The binder covers a patch of the PTS EIIA type-2 domain of the multiphosphoryl transfer protein from Xanthomonas campestris pv. campestris, where helices and loops present leucines and isoleucines alongside histidines, arginines and exposed backbone. The binder is a nanobody. All structures and outcomes here come from computed models of the interface, not from measurements.

Target: APVTPDLVRLRATARDKDDAIAQAAQLLVAAGCVAPGYDASMRRREGLANTFLGHGLAIPHGVGEDRHLVRRDGIAVLQLPEGVEWNPGQTTRLVVGIAAQSDTHITLLRRLTRLIQDPAQLEALFTTDDPAVIVAALTGD

Starting nanobody: QLQLVESGGGLVQAGGSMRLSCAASRNDFPPEVGWHRQAPGKQRELVAKIILEIIISADSVKGRFTISRDNTKNTVYLQMNSLKVEDTAVYYCAAFEFRRGNFYWGQGTQVTVSS

This is the structural model for those sequences.
Amino acid sequence: APVTPDLVRLRATARDKDDAIAQAAQLLVAAGCVAPGYDASMRRREGLANTFLGHGLAIPHGVGEDRHLVRRDGIAVLQLPEGVEWNPGQTTRLVVGIAAQSDTHITLLRRLTRLIQDPAQLEALFTTDDPAVIVAALTGD
Amino acid sequence: QLQLVESGGGLVQAGGSMRLSCAASRNDFPPEVGWHRQAPGKQRELVAKIILEIIISADSVKGRFTISRDNTKNTVYLQMNSLKVEDTAVYYCAAFEFRRGNFYWGQGTQVTVSS
Repeated sequence: APVTPDLVRLRATARDKDDAIAQAAQLLVAAGCVAPGYDASMRRREGLANTFLGHGLAIPHGVGEDRHLVRRDGIAVLQLPEGVEWNPGQTTRLVVGIAAQSDTHITLLRRLTRLIQDPAQLEALFTTDDPAVIVAALTGD
Repeated sequence: QLQLVESGGGLVQAGGSMRLSCAASRNDFPPEVGWHRQAPGKQRELVAKIILEIIISADSVKGRFTISRDNTKNTVYLQMNSLKVEDTAVYYCAAFEFRRGNFYWGQGTQVTVSS
């Protein structure tokens, strides 16, 4: 999976869902994965059907009309120890922003499914101060 | 283009059950599929969805509604039990195709729960 330590932001805070999405998009821009403006695409996608997965996880990503903004595959991770309300009563603690021109979404979803089935490992991702822990979990076996 | 066709809606008494079906026009249902609903004067909201093996349901239907898929029939189901008047809405099947980044919506099926 295309996640590296420079795509991981630990111990972040977000004012609301839109701020969290903006921070994830900023990581993708800074790493050269997407052009500026990808955050608006992610917000549009979120408005169609939110990307919350339960278990403290959300996977914001862009709409198909904006695929031209994706320069290469990238996964940004925003760790929010205090969480952010994603929907009423639903809190996200790990925002996994996806920019993909390939099957990266499917590969990532398979790994997230395994993490959801291992609550101790998932809790470690919410609390670690080592970005390598997050990178290892998302790149898996 | 993927086309989604809902069926199974109608009138049901509170406390009753109903099963909605969503059939796809192609042999490959996208990995993200689900049901949304829109009551009069309200915004469309997620009811339940399946993303690969992950199931997400709205708190308001948890324990009462069950989403499932049958890949051999290219069909997604929503089993609705213990229906309440506030479940009255148009129910839409939706699918998201990750490769193209596109949403596909069905035409909707009306569910009306009477007291």

At the start, the binder's CDR2 covers the greasy part of the patch, setting I51, L52, I54 and I56 against target L53, L109, T113 and I116. CDR3 lays F96, F98 and F103 across the region around target R45, H61 and H105, while CDR1 contributes P31 and E32.

The first design is R99->Y/G101->L, in CDR3. Both old residues hydrogen-bond through their backbones, R99 to target R67 and G101 to target G64. The thing to know about this pair is that it leaves the predicted interaction about where it was. L101 keeps the backbone bond and lies against target G64, R67 and H105, while Y99 only grazes target D103. Binder F98 loses target I106, which may offset the added packing. The starting design remains the running best.

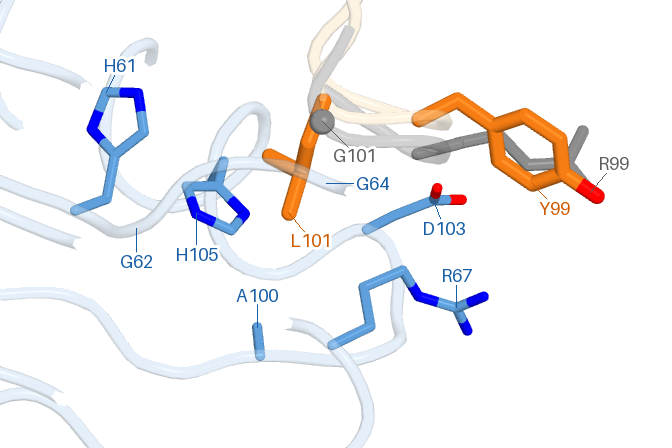
R99->Y/G101->L near target G64, R67, D103 and H105, with old side chains gray, new ones orange and target residues blue. Each close-up shows one of several predicted models, with close polar atoms joined by dashes; the description keeps to bonds found in a majority of the models.

E32->D shortens a CDR1 side chain that forms a salt bridge with target R45. Introduced into the running best, it produces no net change in computed binding and is not kept. The aspartate hardly reaches the arginine, and binder E53 settles against target T113. The salt bridge seems to be worth little, as is common for ion pairs near solvent.

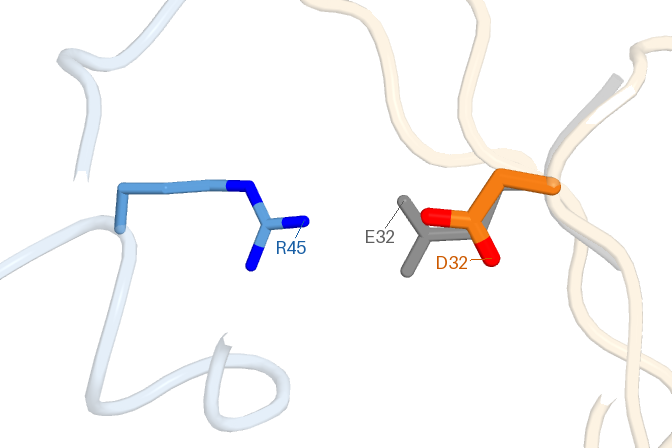
E32->D beside target R45.

In P31->I/I54->T, the proline rests on target I106 and the isoleucine on target L53, T113 and I116. This variant is expected to lose affinity, so it is dropped. I31 meets target L109 instead, T54 only skims the isoleucine's partners, and binder F98 shifts from target I106 toward I59 and H61. Losing either the proline's rigidity or the isoleucine's hydrophobic bulk could be responsible.

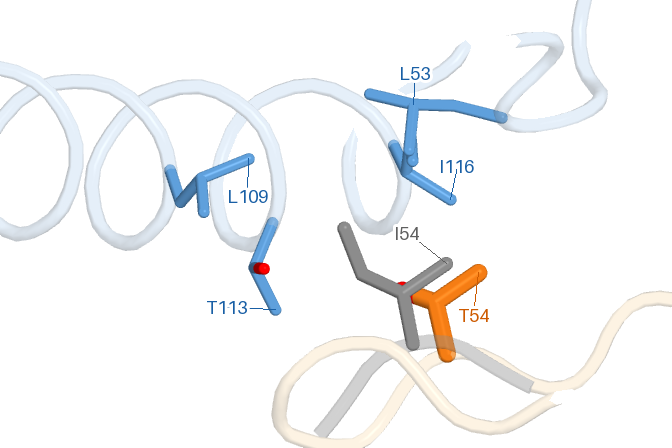
I54->T among target L53, L109, T113 and I116.

F98->S removes a CDR3 ring lying against target H105, I106 and L109. It yields a binder predicted to grip about as firmly as the running best, which stays. Serine holds only target H105, and binder F103 leaves target L48. Binder E53, however, now contacts target T113 and hydrogen-bonds to target Q117, perhaps making up the difference.

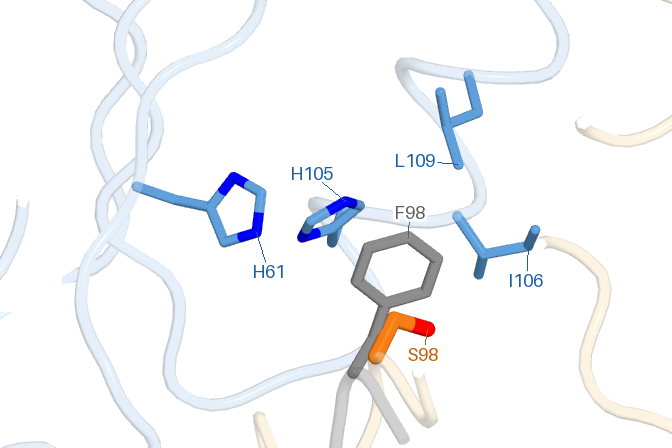
F98->S near target H61, H105, I106 and L109.

K49->I/F98->Y changes the same ring along with a CDR2 lysine that hydrogen-bonds to the backbone of target N50. The thing to know here is that the modelled interaction is essentially unchanged, and neither swap is carried forward. I49 finds no lasting partner, whereas Y98 keeps the ring's contacts and adds target H61. A loss and a gain may be cancelling.

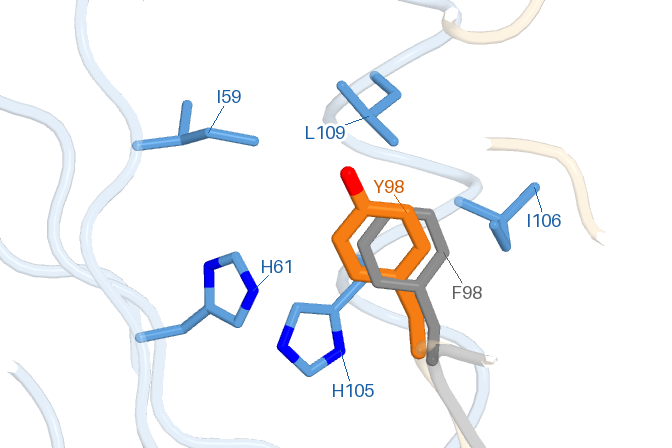
F98->Y with target I59, H61, H105, I106 and L109.

K49->S/F103->Y again replaces the lysine bonded to target N50, now with the CDR3 ring that covers target R45, L48 and A49. Introduced into the running best, the pair produces a loss in predicted binding and is discarded. S49 makes no stable contact, and the tyrosine hydroxyl finds nothing new. Binder R99 loses its bond to target R67, and binder F98 slides off target I106 toward I59 and H61. The missing hydrogen bonds are a plausible cause, though neither swap can be blamed alone.

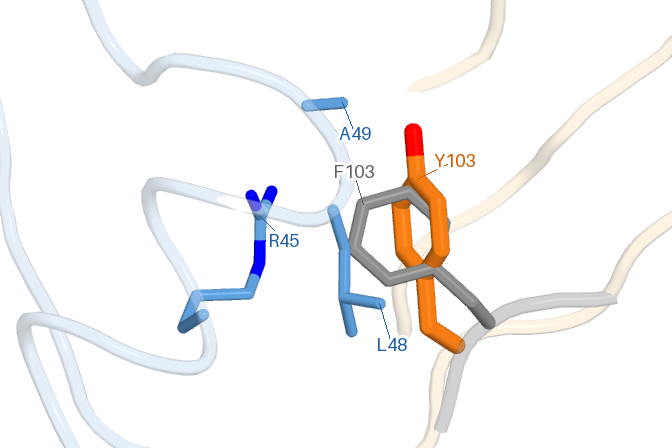
F103->Y against target R45, L48 and A49.

I56->V trims a CDR2 side chain that leans on target L53. The variant is predicted to gain affinity and becomes the running best. Valine still reaches that leucine, and binder K49 gains a hydrogen bond to the backbone of target F52. Probably the smaller residue lets CDR2 sit more snugly against this target loop.

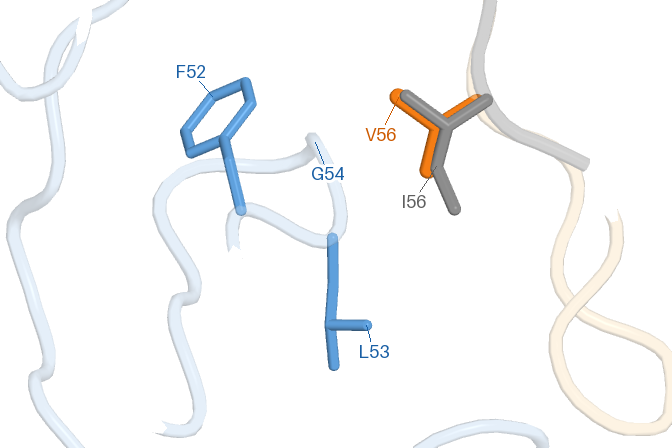
I56->V beside target F52, L53 and G54.

F103->L puts an aliphatic side chain where the ring meets target R45, L48 and A49. It yields a binder that, in the model, grips slightly more firmly, and it is kept alongside V56. Leucine retains target L48 and A49 and gives up the arginine. That small nonpolar patch apparently needs no ring, though the contacts don't explain the gain.

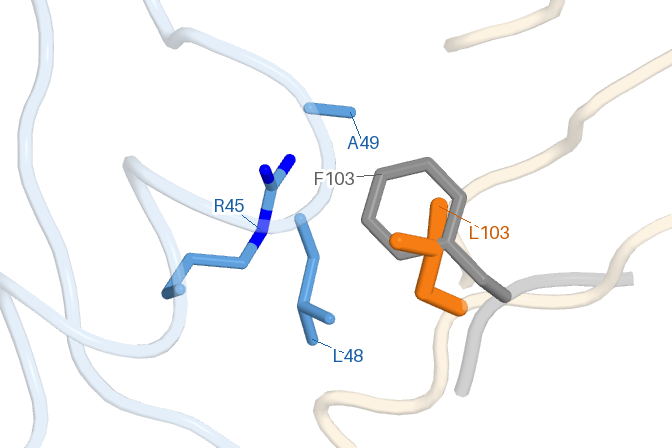
F103->L against target R45, L48 and A49.

F98->I replaces a ring that now touches target I59, H105, I106 and L109. The thing to know about this swap is that it makes no real difference to the computed interaction, so phenylalanine stays. The isoleucine contacts target H61, H105 and the target's own I98. Binder F96 loses target H61, while binder R99 spreads along target Q101, S102 and D103. Contact seems merely to be redistributed.

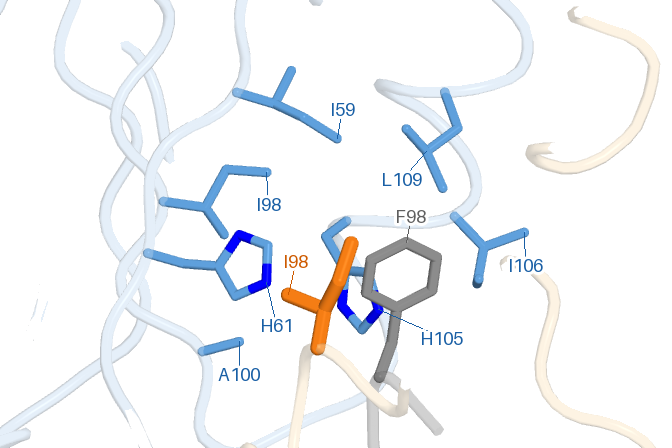
Binder F98->I among target I59, H61, I98, H105, I106 and L109.

E53->K/F96->Y reverses a CDR2 charge that just brushes target T113 and alters a CDR3 ring resting on target R45 and H61. Introduced into the running best, the pair produces a gain in predicted binding, and both swaps are carried forward. K53 stays peripheral, while Y96 keeps the ring's packing and hydrogen-bonds to both of its partners. A hydroxyl suits those polar side chains and is the likelier explanation, although the swaps are not separated here.

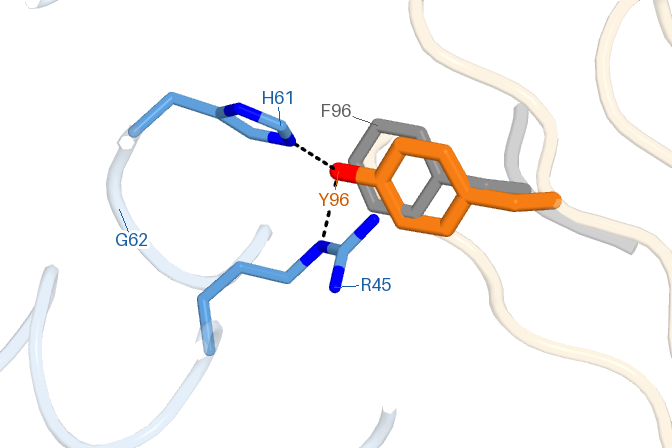
F96->Y near target R45, H61 and G62.

P31->Y puts a large aromatic in place of the CDR1 proline on target I106. The variant is expected to lose affinity, and proline stays. Tyrosine still touches that isoleucine, but binder F98 comes away from target I59, I106 and L109, gaining a backbone bond to target R67. The cost looks indirect, with a change in CDR1 unseating the hydrophobic packing of CDR3.

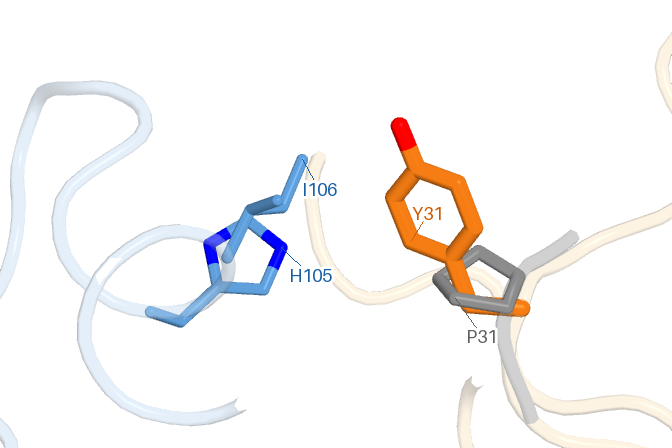
P31->Y beside target H105 and I106.

In I54->M/R100->Y, the isoleucine sits among target L53, T113 and I116, and the CDR3 arginine scarcely reaches target G64. The pair yields a binder modelled to grip just as firmly as the running best, and is set aside. M54 keeps target L53 and I116, Y100 only grazes target G64 and R67, and target I106 passes from binder F98 to binder L52. Neither new side chain appears to bury much extra surface.

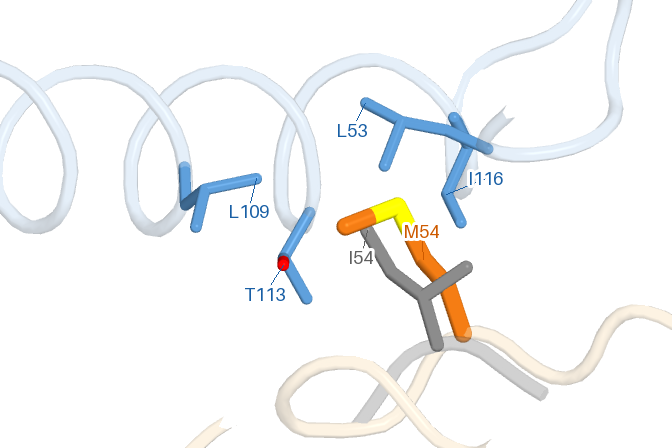
I54->M among target L53, L109, T113 and I116.

K49->Y/F98->Q replaces the lysine bonded to the backbones of target N50 and F52, and the ring now surrounded by target I59, H61, H105, I106 and L109. The thing to know about this pair is that it greatly weakens the predicted interaction, and it is rejected. The binder can no longer be placed reliably, so there are no new contacts to read. Both positions have tolerated other swaps; bulk at 49, a polar amide at 98, or the combination may be the trouble.

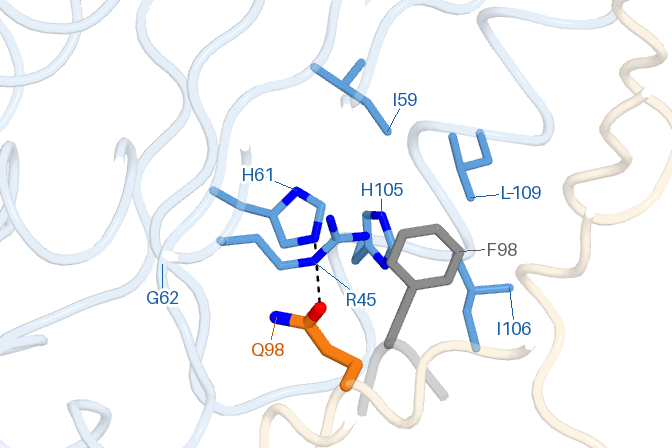
F98->Q with target I59, H61, H105, I106 and L109.

K53->A cuts back the CDR2 lysine that lightly touches target T113. Introduced into the running best, it produces no net change in modelled binding, and lysine is retained. Alanine makes the same glancing contact. The positive charge thus seems dispensable, which points to Y96 for the earlier gain, although removing the glutamate could also have helped.

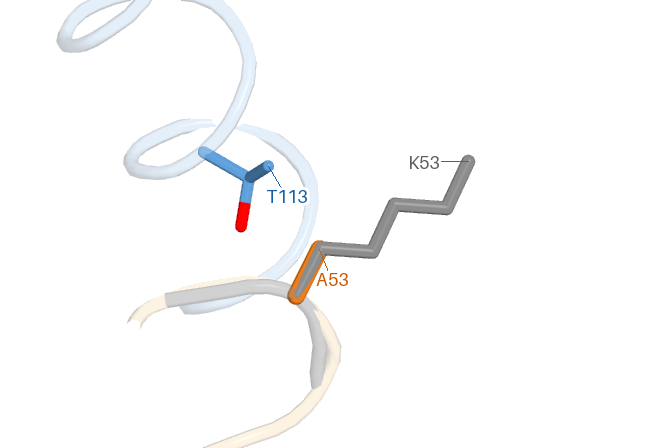
K53->A beside target T113.

I54->S/G101->L changes the isoleucine on target L53, T113 and I116, and a glycine now only skimming target G64. The variant is predicted to keep the affinity of the running best and is not adopted. S54 hydrogen-bonds to target H55 and the backbone of target L53, and L101 covers target G64 and H105. Binder L52 and K53 gain packing, but binder P31 and I51 lose some, and Y96 loses its bond to target R45. It looks like an even trade.

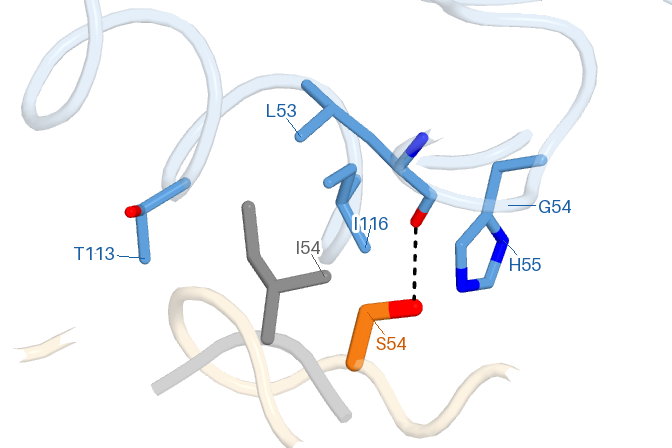
I54->S near target L53, G54, H55, T113 and I116.

R99->H replaces a CDR3 arginine that by now forms a salt bridge with target D103. It yields a binder expected to grip just as firmly, so the running best stands. Histidine lies against that aspartate and hydrogen-bonds to it, while the backbones of binder H99 and R100 bond to target R67. These neutral bonds apparently substitute for the ion pair.

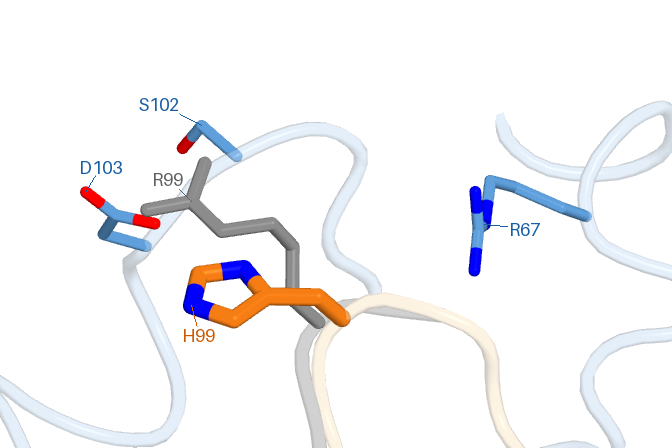
R99->H near target R67, S102 and D103.

F98->Y, this time alone, adds a hydroxyl to the ring among target I59, H61, H105, I106 and L109. The thing to know about this swap is that it strengthens the predicted interaction, and it joins the running best. Tyrosine has the same partners and no new hydrogen bond, so the contacts don't explain the gain, though a polar tip may suit the histidines. Earlier, K49->I may have masked the benefit, or the benefit may depend on swaps adopted since.

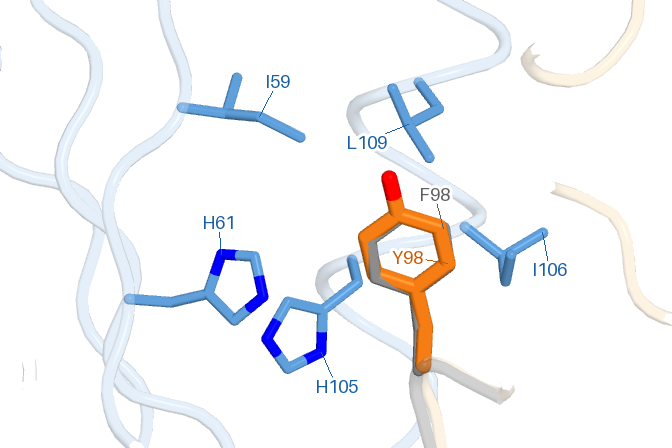
F98->Y among target I59, H61, H105, I106 and L109.

P30->E changes a CDR1 proline with no consistent target contact. Introduced into the running best, it produces no net change in computed binding and is left out. Glutamate reaches target I106, and binder D59 meets target G89. A charged side chain against an isoleucine probably earns little.

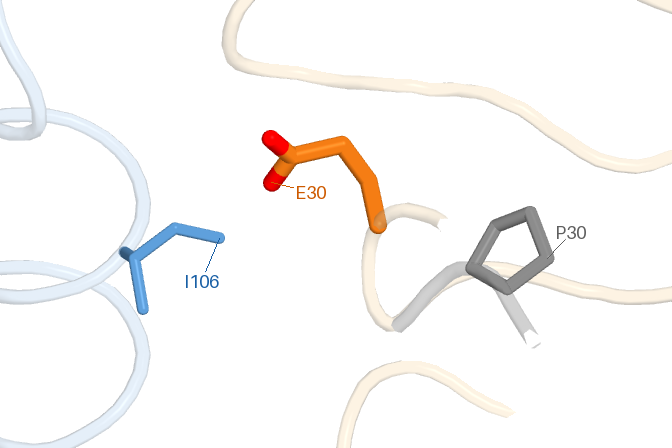
P30->E beside target I106.

R99->Y/G101->L returns in a different setting, with R99 salt-bridged to target D103 and G101 hardly touching target G64. The variant is predicted to gain a little affinity and becomes the running best. Y99 now rests against target D103 and bonds through its backbone to target R67, while L101 covers target G64, R67 and H105. Binder L52 gains target T113, though binder I54 loses target L53 and Y98 loses target H61. This time the ring at 98 holds on to target I106, which may let the added packing count.

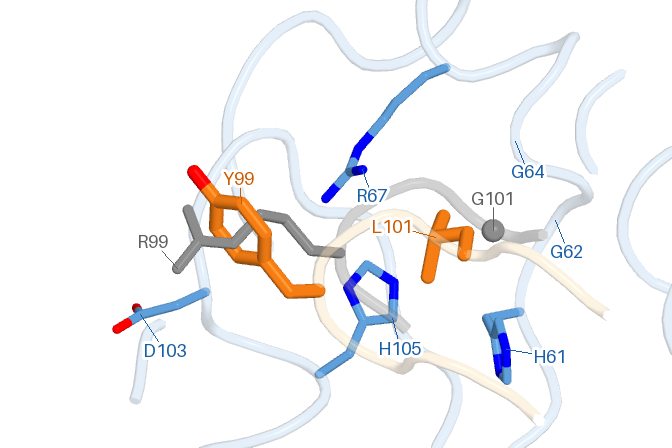
R99->Y/G101->L near target G64, R67, D103 and H105.

The best design overall carries I56->V, F103->L, E53->K/F96->Y, F98->Y and R99->Y/G101->L. It is predicted to bind far better than the start, with a confidently modelled interface.

Final nanobody: QLQLVESGGGLVQAGGSMRLSCAASRNDFPPEVGWHRQAPGKQRELVAKIILKIIVSADSVKGRFTISRDNTKNTVYLQMNSLKVEDTAVYYCAAYEYYRLNLYWGQGTQVTVSS

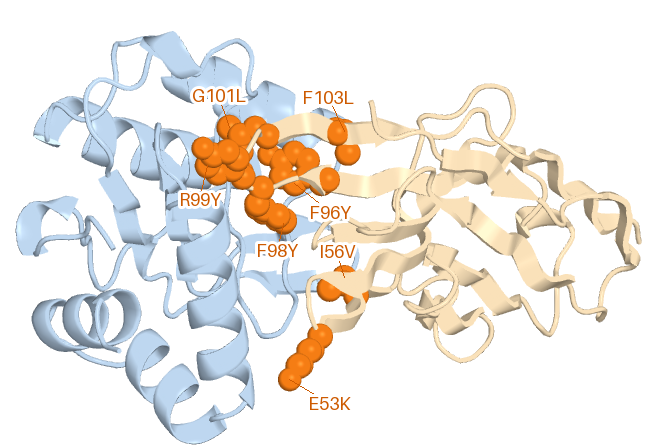
The whole final complex, with the target pale blue, the binder pale orange and side chains that differ from the start as orange spheres.

The predictions favor a binder with tyrosines at 96 and 98 in CDR3. The first hydrogen-bonds to target R45 and H61, and the second lies against target I59, H105, I106 and L109. Around them, there is a slight preference for leucine at 103, on target L48, and for Y99 with L101, a pair that helps only in the later background. In CDR2, the favored arrangement has I51, L52 and I54 along the target helix from L109 to I116, a compact valine at 56 on target L53, and K49 donating hydrogen bonds to the backbone of target N50 and F52.

Binder positions 30 and 53 tolerate the swaps tried, and the salt bridges from 32 and 99 appear replaceable. The predictions favor keeping proline at 31, since both designs that put a larger residue there fare worse and pull the ring at 98 off target I106. They also argue against replacing K49: no design without it improves, although each carries another swap too. Above all, they suggest avoiding swaps that win a local contact by unseating a neighbouring loop.